Q: The target is a DUF2553 family protein from Bacillaceae. Its site mixes exposed strand backbone, hydrophobic side chains and charged residues, so how does a binder pair with the first, cover the second and accommodate the third?

Target: MSMIHIMNVTDKVIAKVRDDYVELYLQKERIGTVKFLEEGKVYDMIEGYEYEDNQILKLIDCAQEPIQYVEDCDLGWC

Starting 76-residue minibinder: SSKSSLAALLGFLLDDDDDDISINAEALIEVLAQSPVKSPKELLEGLAEFIEENGSPEDVEIFREFFEKWLKKRNN

In silico complex, binder last:
Amino acid sequence: MSMIHIMNVTDKVIAKVRDDYVELYLQKERIGTVKFLEEGKVYDMIEGYEYEDNQILKLIDCAQEPIQYVEDCDLGWC
Amino acid sequence: SSKSSLAALLGFLLDDDDDDISINAEALIEVLAQSPVKSPKELLEGLAEFIEENGSPEDVEIFREFFEKWLKKRNN
């Protein structure tokens, strides 16, 4: 069993185009920023999110969370 | 692709305070992957081309109006 679950959330993310950068939101939460720098585009994601292979990924660490208060956490994940 | 629901791809348009363009990140990422975009303006220009190739004429008109407003706010 994996301790980290990876969820592709690309089709659920909304991008807001600002003057000099783009903000990325999942639901109503800002999860990252796309910056346009000399070396190219930079995807600056907050903790728990990654940008890879043209996909926005949510990383869920179930092994470290004190979430086992619910009996069935093991089957689906935390 | 099969469904040209670009309203879902485009998200939504302007905020009151800023000239924000809200779009589905999938469409934005596609444009970023296809060209050497160096600014949000160039991103929006590429998105217009993407919509023209993959979307409906209605989506093109909506985006053009939105982009014109975004540009006008920058020229203030």

A: The starting design lays a short strand beside the target's, with binder I21, I23 and A25 making backbone hydrogen bonds to target V17, A15 and V13. Helices and loops cover the surroundings. All structures and effects here come from structure prediction, with no binding measured.

Q: Each step edits the incumbent, the best design so far. What about I23F/I29Q? Binder I23 pairs with target A15, and I29 rests against target Y51, N54 and I56.

A: It is predicted to weaken binding. F23 adds packing on A15 and V17, but Q29 keeps only N54, and binder L28 and L32 lose contacts. A polar amide probably covers Y51 and I56 poorly.

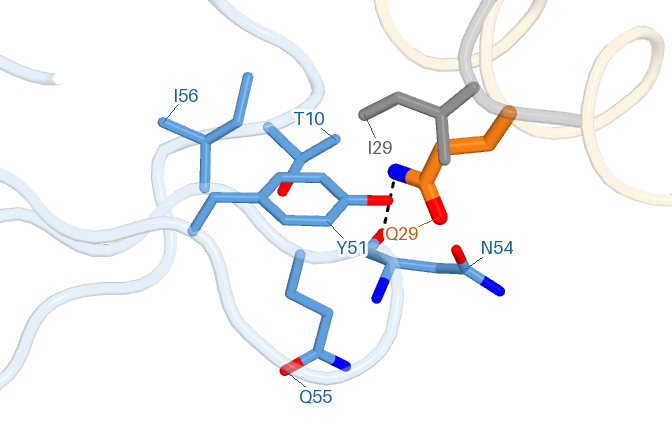
I29Q near target Y51, N54 and I56, with the old side chain gray, the new one orange and target residues blue. The close-ups each come from a single predicted structure, whose polar contacts are dashed; the text follows the consensus of the predictions, so the two can differ.

Q: And S22D/L28S? Binder S22 grazes target I14, A15 and K16, while L28 packs against target V22.

A: The pair ranks worse. D22 gains I14 and a salt bridge to K16, but S28 only brushes A15. The lost hydrophobic bulk may outweigh the new charge pair.

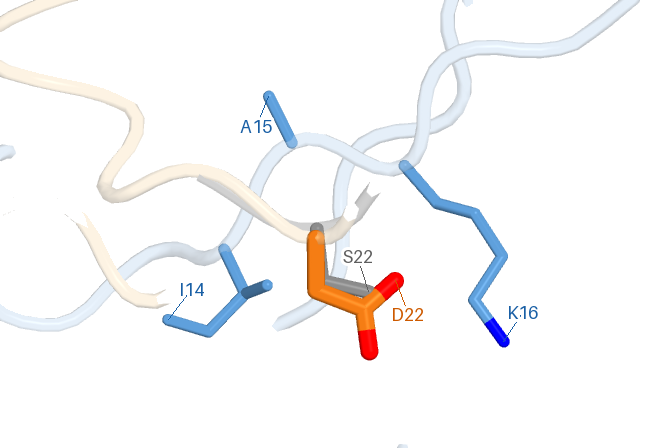
S22D beside target I14, A15 and K16.

Q: In D15K/I21T/A25K, binder D15 starts with a salt bridge to target K16, and I21 and A25 bond to the target's backbone. What happens?

A: Binding is predicted to weaken sharply, and no reliable pose emerges. K15 could repel K16, and K25 may fit poorly against V13, but the effects cannot be separated.

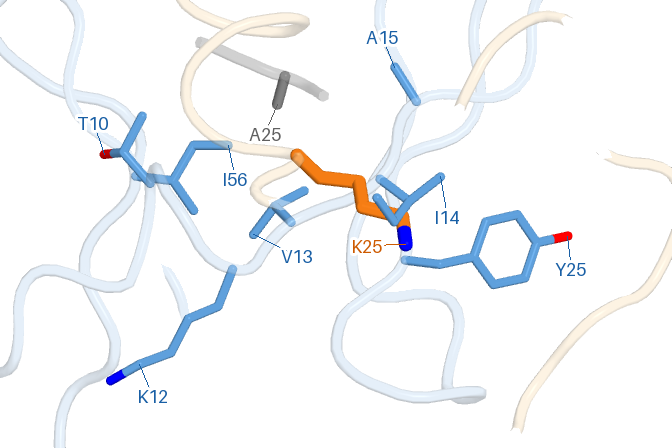
A25K laid onto the earlier design's pose, near target T10, V13, A15 and I56.

Q: What of S22W/I29L/S39F? Both serines touch lightly, S22 at the target strand and S39 at target F36, and I29 covers the Y51 patch.

A: This ranks worse, with the binder's placement uncertain. Two large rings replacing serines might crowd the interface, though no contacts are available to confirm that.

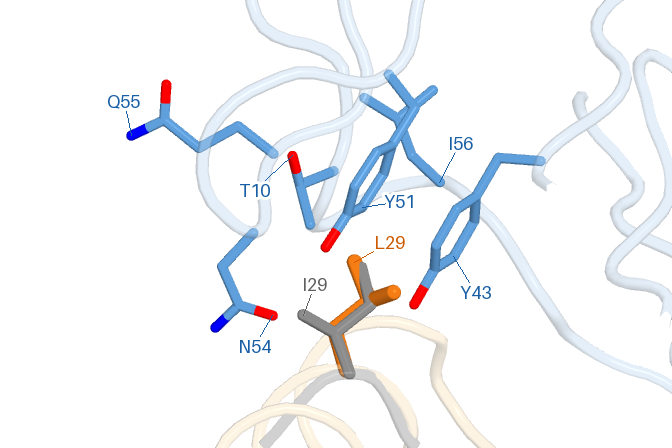
I29L near target Y51, N54 and I56.

Q: How does A25I/W70Y fare? Binder A25 sits on target V13, and W70 lies against target V17 and R18.

A: It is predicted to impair binding. I25 adds target T10, A15, L24 and I56, while Y70 trades packing for a hydrogen bond to the R18 backbone. Binder D18 loses its salt bridge and L28 loses V22, so the added bulk may displace neighbours.

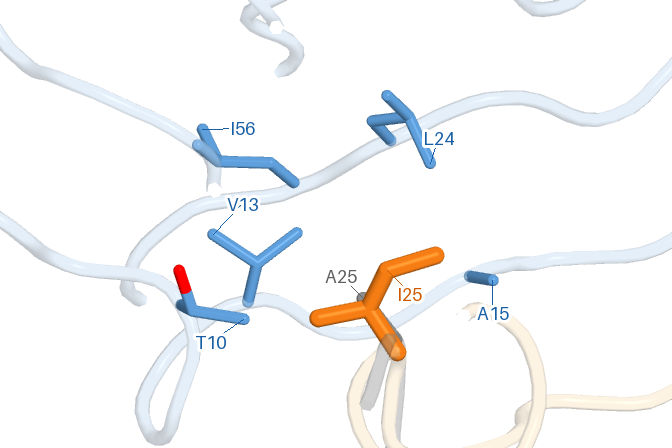
A25I among target T10, V13, A15, L24 and I56.

Q: Consider S22T/I23W/L32V. Binder S22 and I23 flank the target strand, and L32 contacts target F36, K41 and Y43.

A: The variant ranks far worse and has no dependable pose. Tryptophan may be too large for the strand junction, or valine too short to reach Y43.

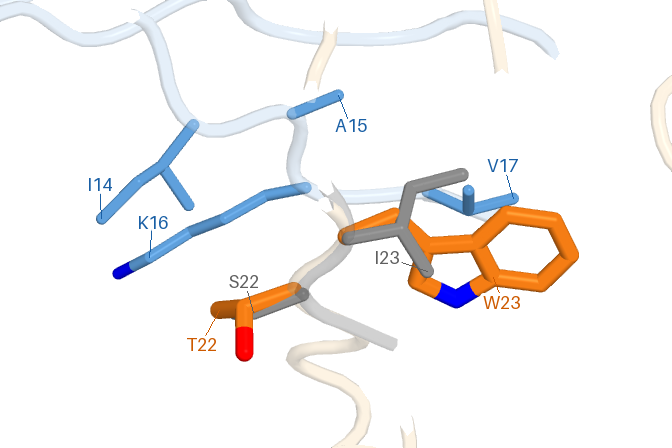
I23W and S22T along target I14, A15, K16 and V17.

Q: And I23P/P40N? Binder I23 bonds to target A15, and P40 nestles against target D20, Y21 and F36.

A: A large loss of binding is predicted, with no settled pose. Proline lacks the backbone NH used in strand pairing, and asparagine gives up a ring suited to aromatic neighbours. Either could be responsible.

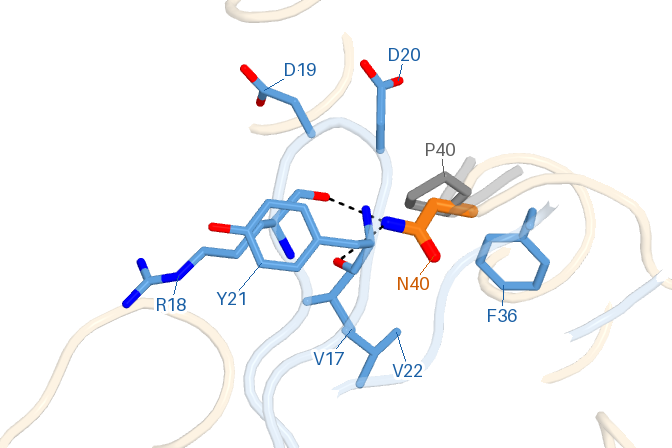
P40N near target D20, Y21 and F36.

Q: What does S39I/P40R/L43A do? Around binder P40, S39 skims target F36, and L43 skims target V17, V22 and F36.

A: It ranks far worse, again without a trustworthy pose. Arginine may not fit proline's niche, and alanine could leave a gap in the binder's core.

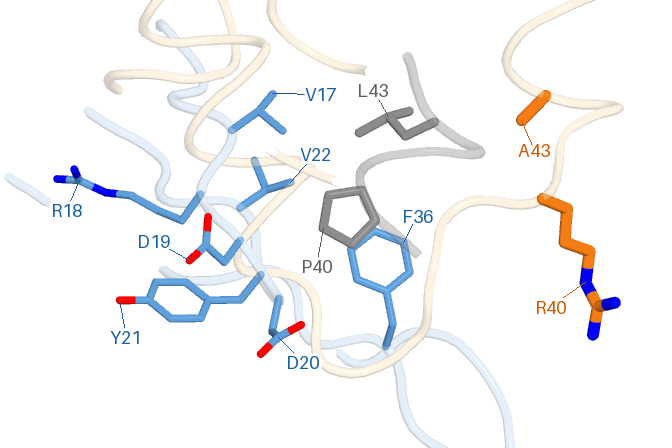
P40R and L43A laid onto the earlier design's pose, near target V17, Y21, V22 and F36.

Q: What about S22T/R74N? Binder S22 has only glancing contacts, and R74 forms a salt bridge with target D19.

A: This is predicted to improve binding and becomes the incumbent. T22 packs on target I14, and N74 still touches D19, although that salt bridge and the one from binder D18 to target R18 disappear. Threonine's branched side chain favors strands, which may help. Its earlier loss came alongside I23W and L32V.

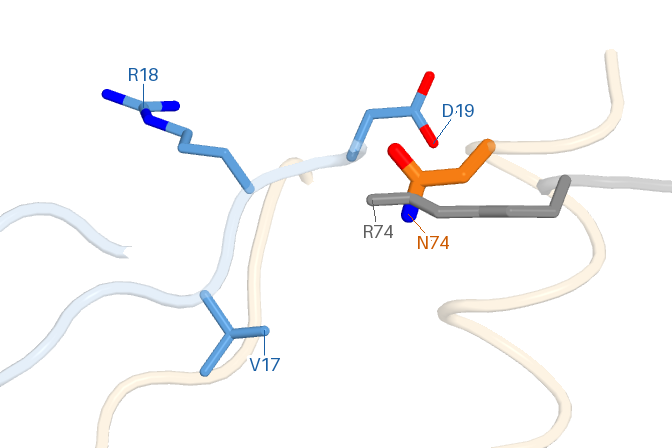
R74N beside target R18 and D19.

Q: From there, how is V37Q/L43M? Binder V37 leans on target F36, and L43 hardly reaches target V17 and V22.

A: It ranks worse. Q37 keeps F36 and hydrogen-bonds to target K41, while M43 packs on V17, V22 and F36. Binder L28 loses A15, but the contacts, mostly gains, do not explain the result.

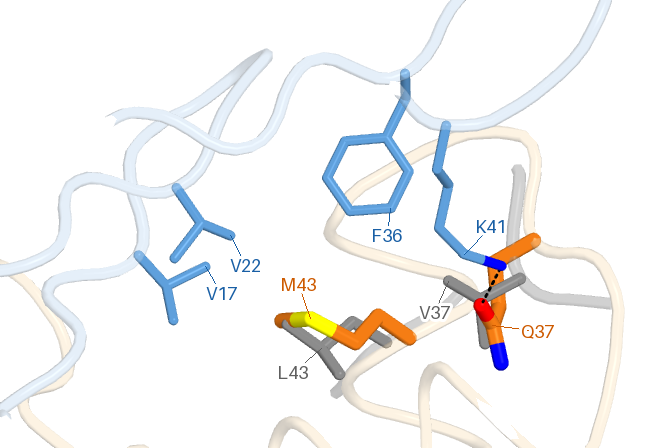
L43M and V37Q near target V17, V22, F36 and K41.

Q: Take D15A/D19W/I21L. In this incumbent, binder D15 and D19 have no lasting target contact, and I21 pairs with target V17.

A: Predicted binding weakens. A15 and W19 of the binder find no steady partner. L21 keeps the backbone bond and adds packing on V17, but binder L44 loses that residue and P40 loses target Y21. Leucine may be competing for space.

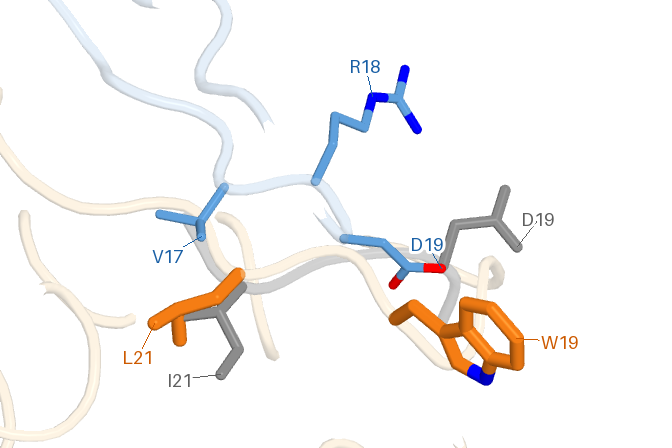
I21L and D19W near target V17, R18 and D19.

Q: And G11N/V37P? Binder G11 makes no steady contact, and V37 touches target F36.

A: Together they are predicted to impair binding. N11 stays out of the interface, and P37 only grazes target F36 and K41. Proline may constrain the loop unhelpfully.

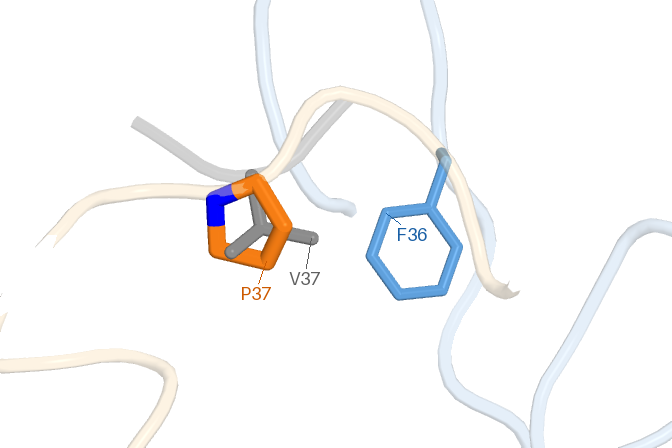
V37P beside target F36.

Q: What follows from N24I/L28Q/N74Y? Binder N24 brushes target V13 and I14, L28 now rests on target A15, and N74 meets target D19.

A: The design ranks worse. Y74 adds R18, but I24 has no steady partner, and Q28 merely skims A15, V17, V22 and L24. As with serine, a polar side chain at 28 seems mismatched to this hydrophobic patch.

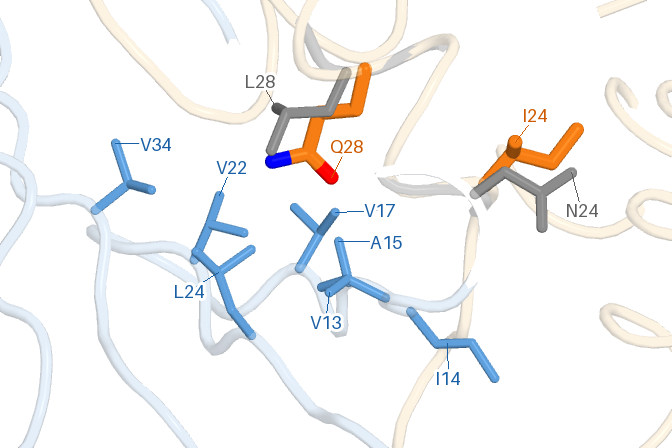
L28Q and N24I near target V13, I14, A15, V22 and L24.

Q: How about I21L/T22K/L43W? Binder I21 bonds to target V17, T22 lies on target I14, and L43 lightly touches target V17 and V22.

A: It is predicted to weaken binding greatly. L21 again packs on V17, K22 sits close to the like-charged target K16, and W43 scarcely meets V17. Binder V37 and L44 lose their packing. Repulsion and crowding are both plausible.

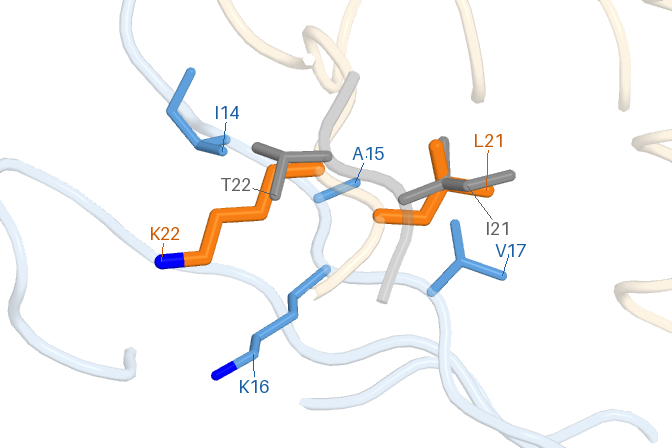
T22K and I21L along target I14, K16 and V17.

Q: What about V37P/N74R, where binder V37 contacts target F36 and N74 contacts target D19?

A: This ranks worse. Both contacts persist, but R74 does not recover its salt bridge, and binder I29 loses target I56. P37 appears in both this loss and an earlier one, though never alone.

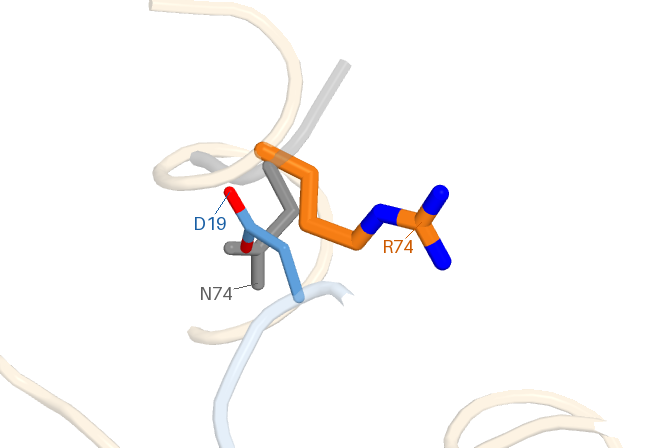
N74R beside target D19.

Q: And E26R/L28M/L32M? Binder E26 lies against target T10 and D11, L28 against A15, and L32 against F36, K41 and Y43.

A: The combination is predicted to strengthen binding and becomes the incumbent. R26 forms a salt bridge with D11, where two acids used to meet. M28 extends to target V22, L24 and V34. M32 keeps K41 and Y43 but drops F36, and binder V37 gains a backbone hydrogen bond to K41. Matched charge and methionine's flexible reach probably help, though no edit is isolated.

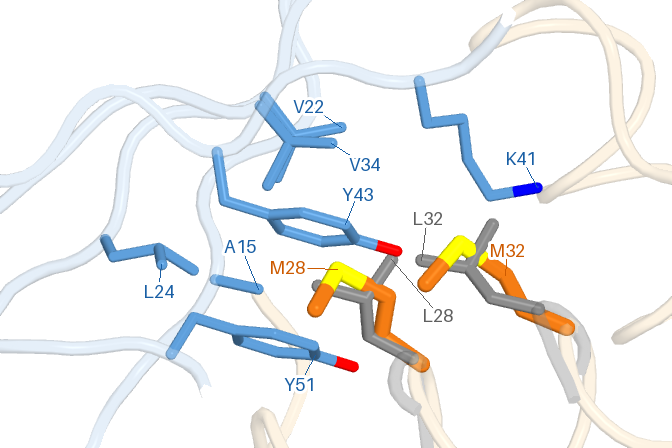
L28M and L32M among target A15, V22, L24, V34, K41 and Y43.

Q: What does I21R/M32R/L44R do to that design? Binder I21 and L44 meet target V17, and M32 lies on target K41 and Y43.

A: It ranks far worse, leaving no credible pose. Burying charges near V17 would be costly, and R32 could repel K41.

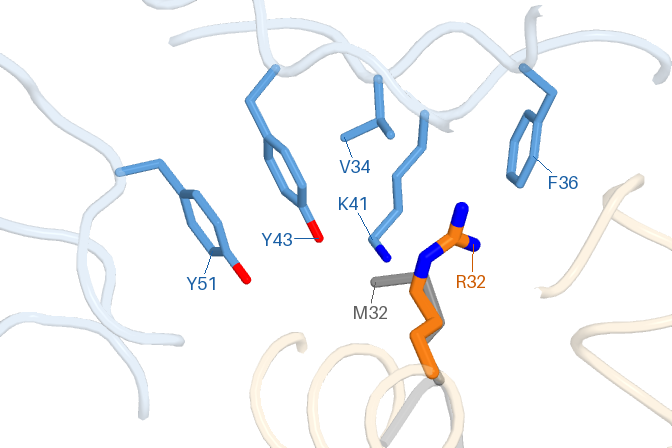
M32R near target F36, K41 and Y43.

Q: And K3A/D20V? Binder K3 has no steady contact, while binder D20 touches target K16 and R18, forming a salt bridge with the latter.

A: The pair is predicted to improve binding and is carried forward. Binder A3 makes no steady contact, and V20 packs on K16 and R18. Binder I23 gains target V17, while W70 loses its packing there and D18 loses a salt bridge to K16. Valine may suit the hydrocarbon stems of these basic residues and steady the adjoining strand, but K3A could also contribute.

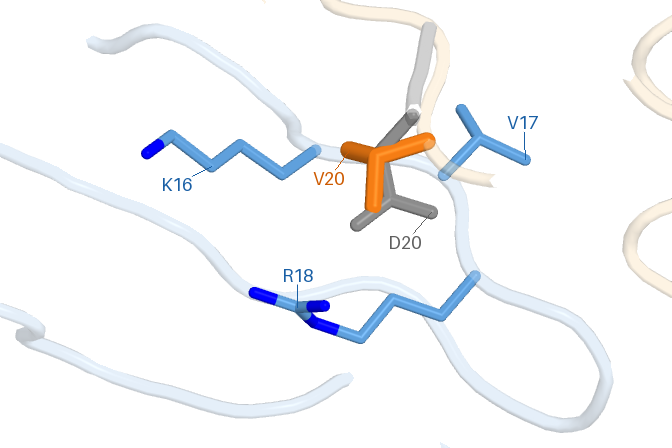
D20V against target K16, V17 and R18.

Q: Which design is best overall?

A: That one, carrying K3A/D20V/S22T/E26R/L28M/L32M/R74N. It ranks far better than the start, and its predicted interface is confident.

Final sequence: SSASSLAALLGFLLDDDDDVITINARAMIEVMAQSPVKSPKELLEGLAEFIEENGSPEDVEIFREFFEKWLKKNNN

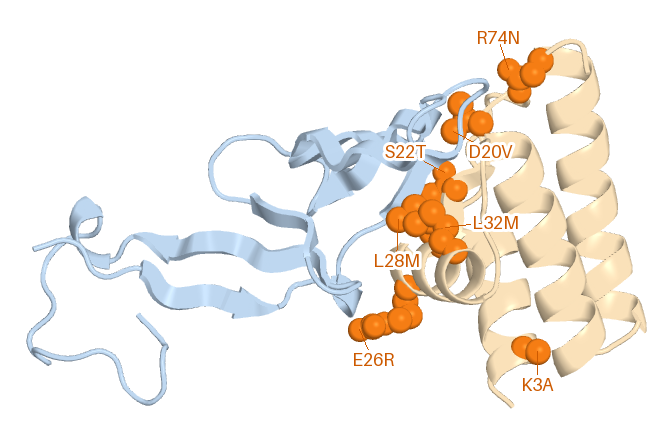
The final complex, with the target pale blue, the binder pale orange and side chains that differ from the start as orange spheres.

Q: What does this target want from a binder?

A: The predictions favor backbone pairing from binder I21, I23 and A25 to target V17, A15 and V13, with branched side chains at 20 and 22 covering target K16, R18 and I14. They favor hydrophobic residues on the adjoining helix: M28 on target V22, L24 and V34, I29 on Y51 and N54, and M32 on K41 and Y43. Binder P40 stays against target Y21 and F36, L44 against V17, and W70 along the V17 to D19 stretch. Binder R26 and D15 supply opposite charges for target D11 and K16.

Because the edits come in groups, the cautions are inferences. The predictions disfavor polar residues at binder 28 and 29, proline or aromatic rings at 23, replacing P40, and positive charge near target K16, V17 or K41. Extra contacts alone are not enough, and salt bridges to target R18 and D19 appear dispensable.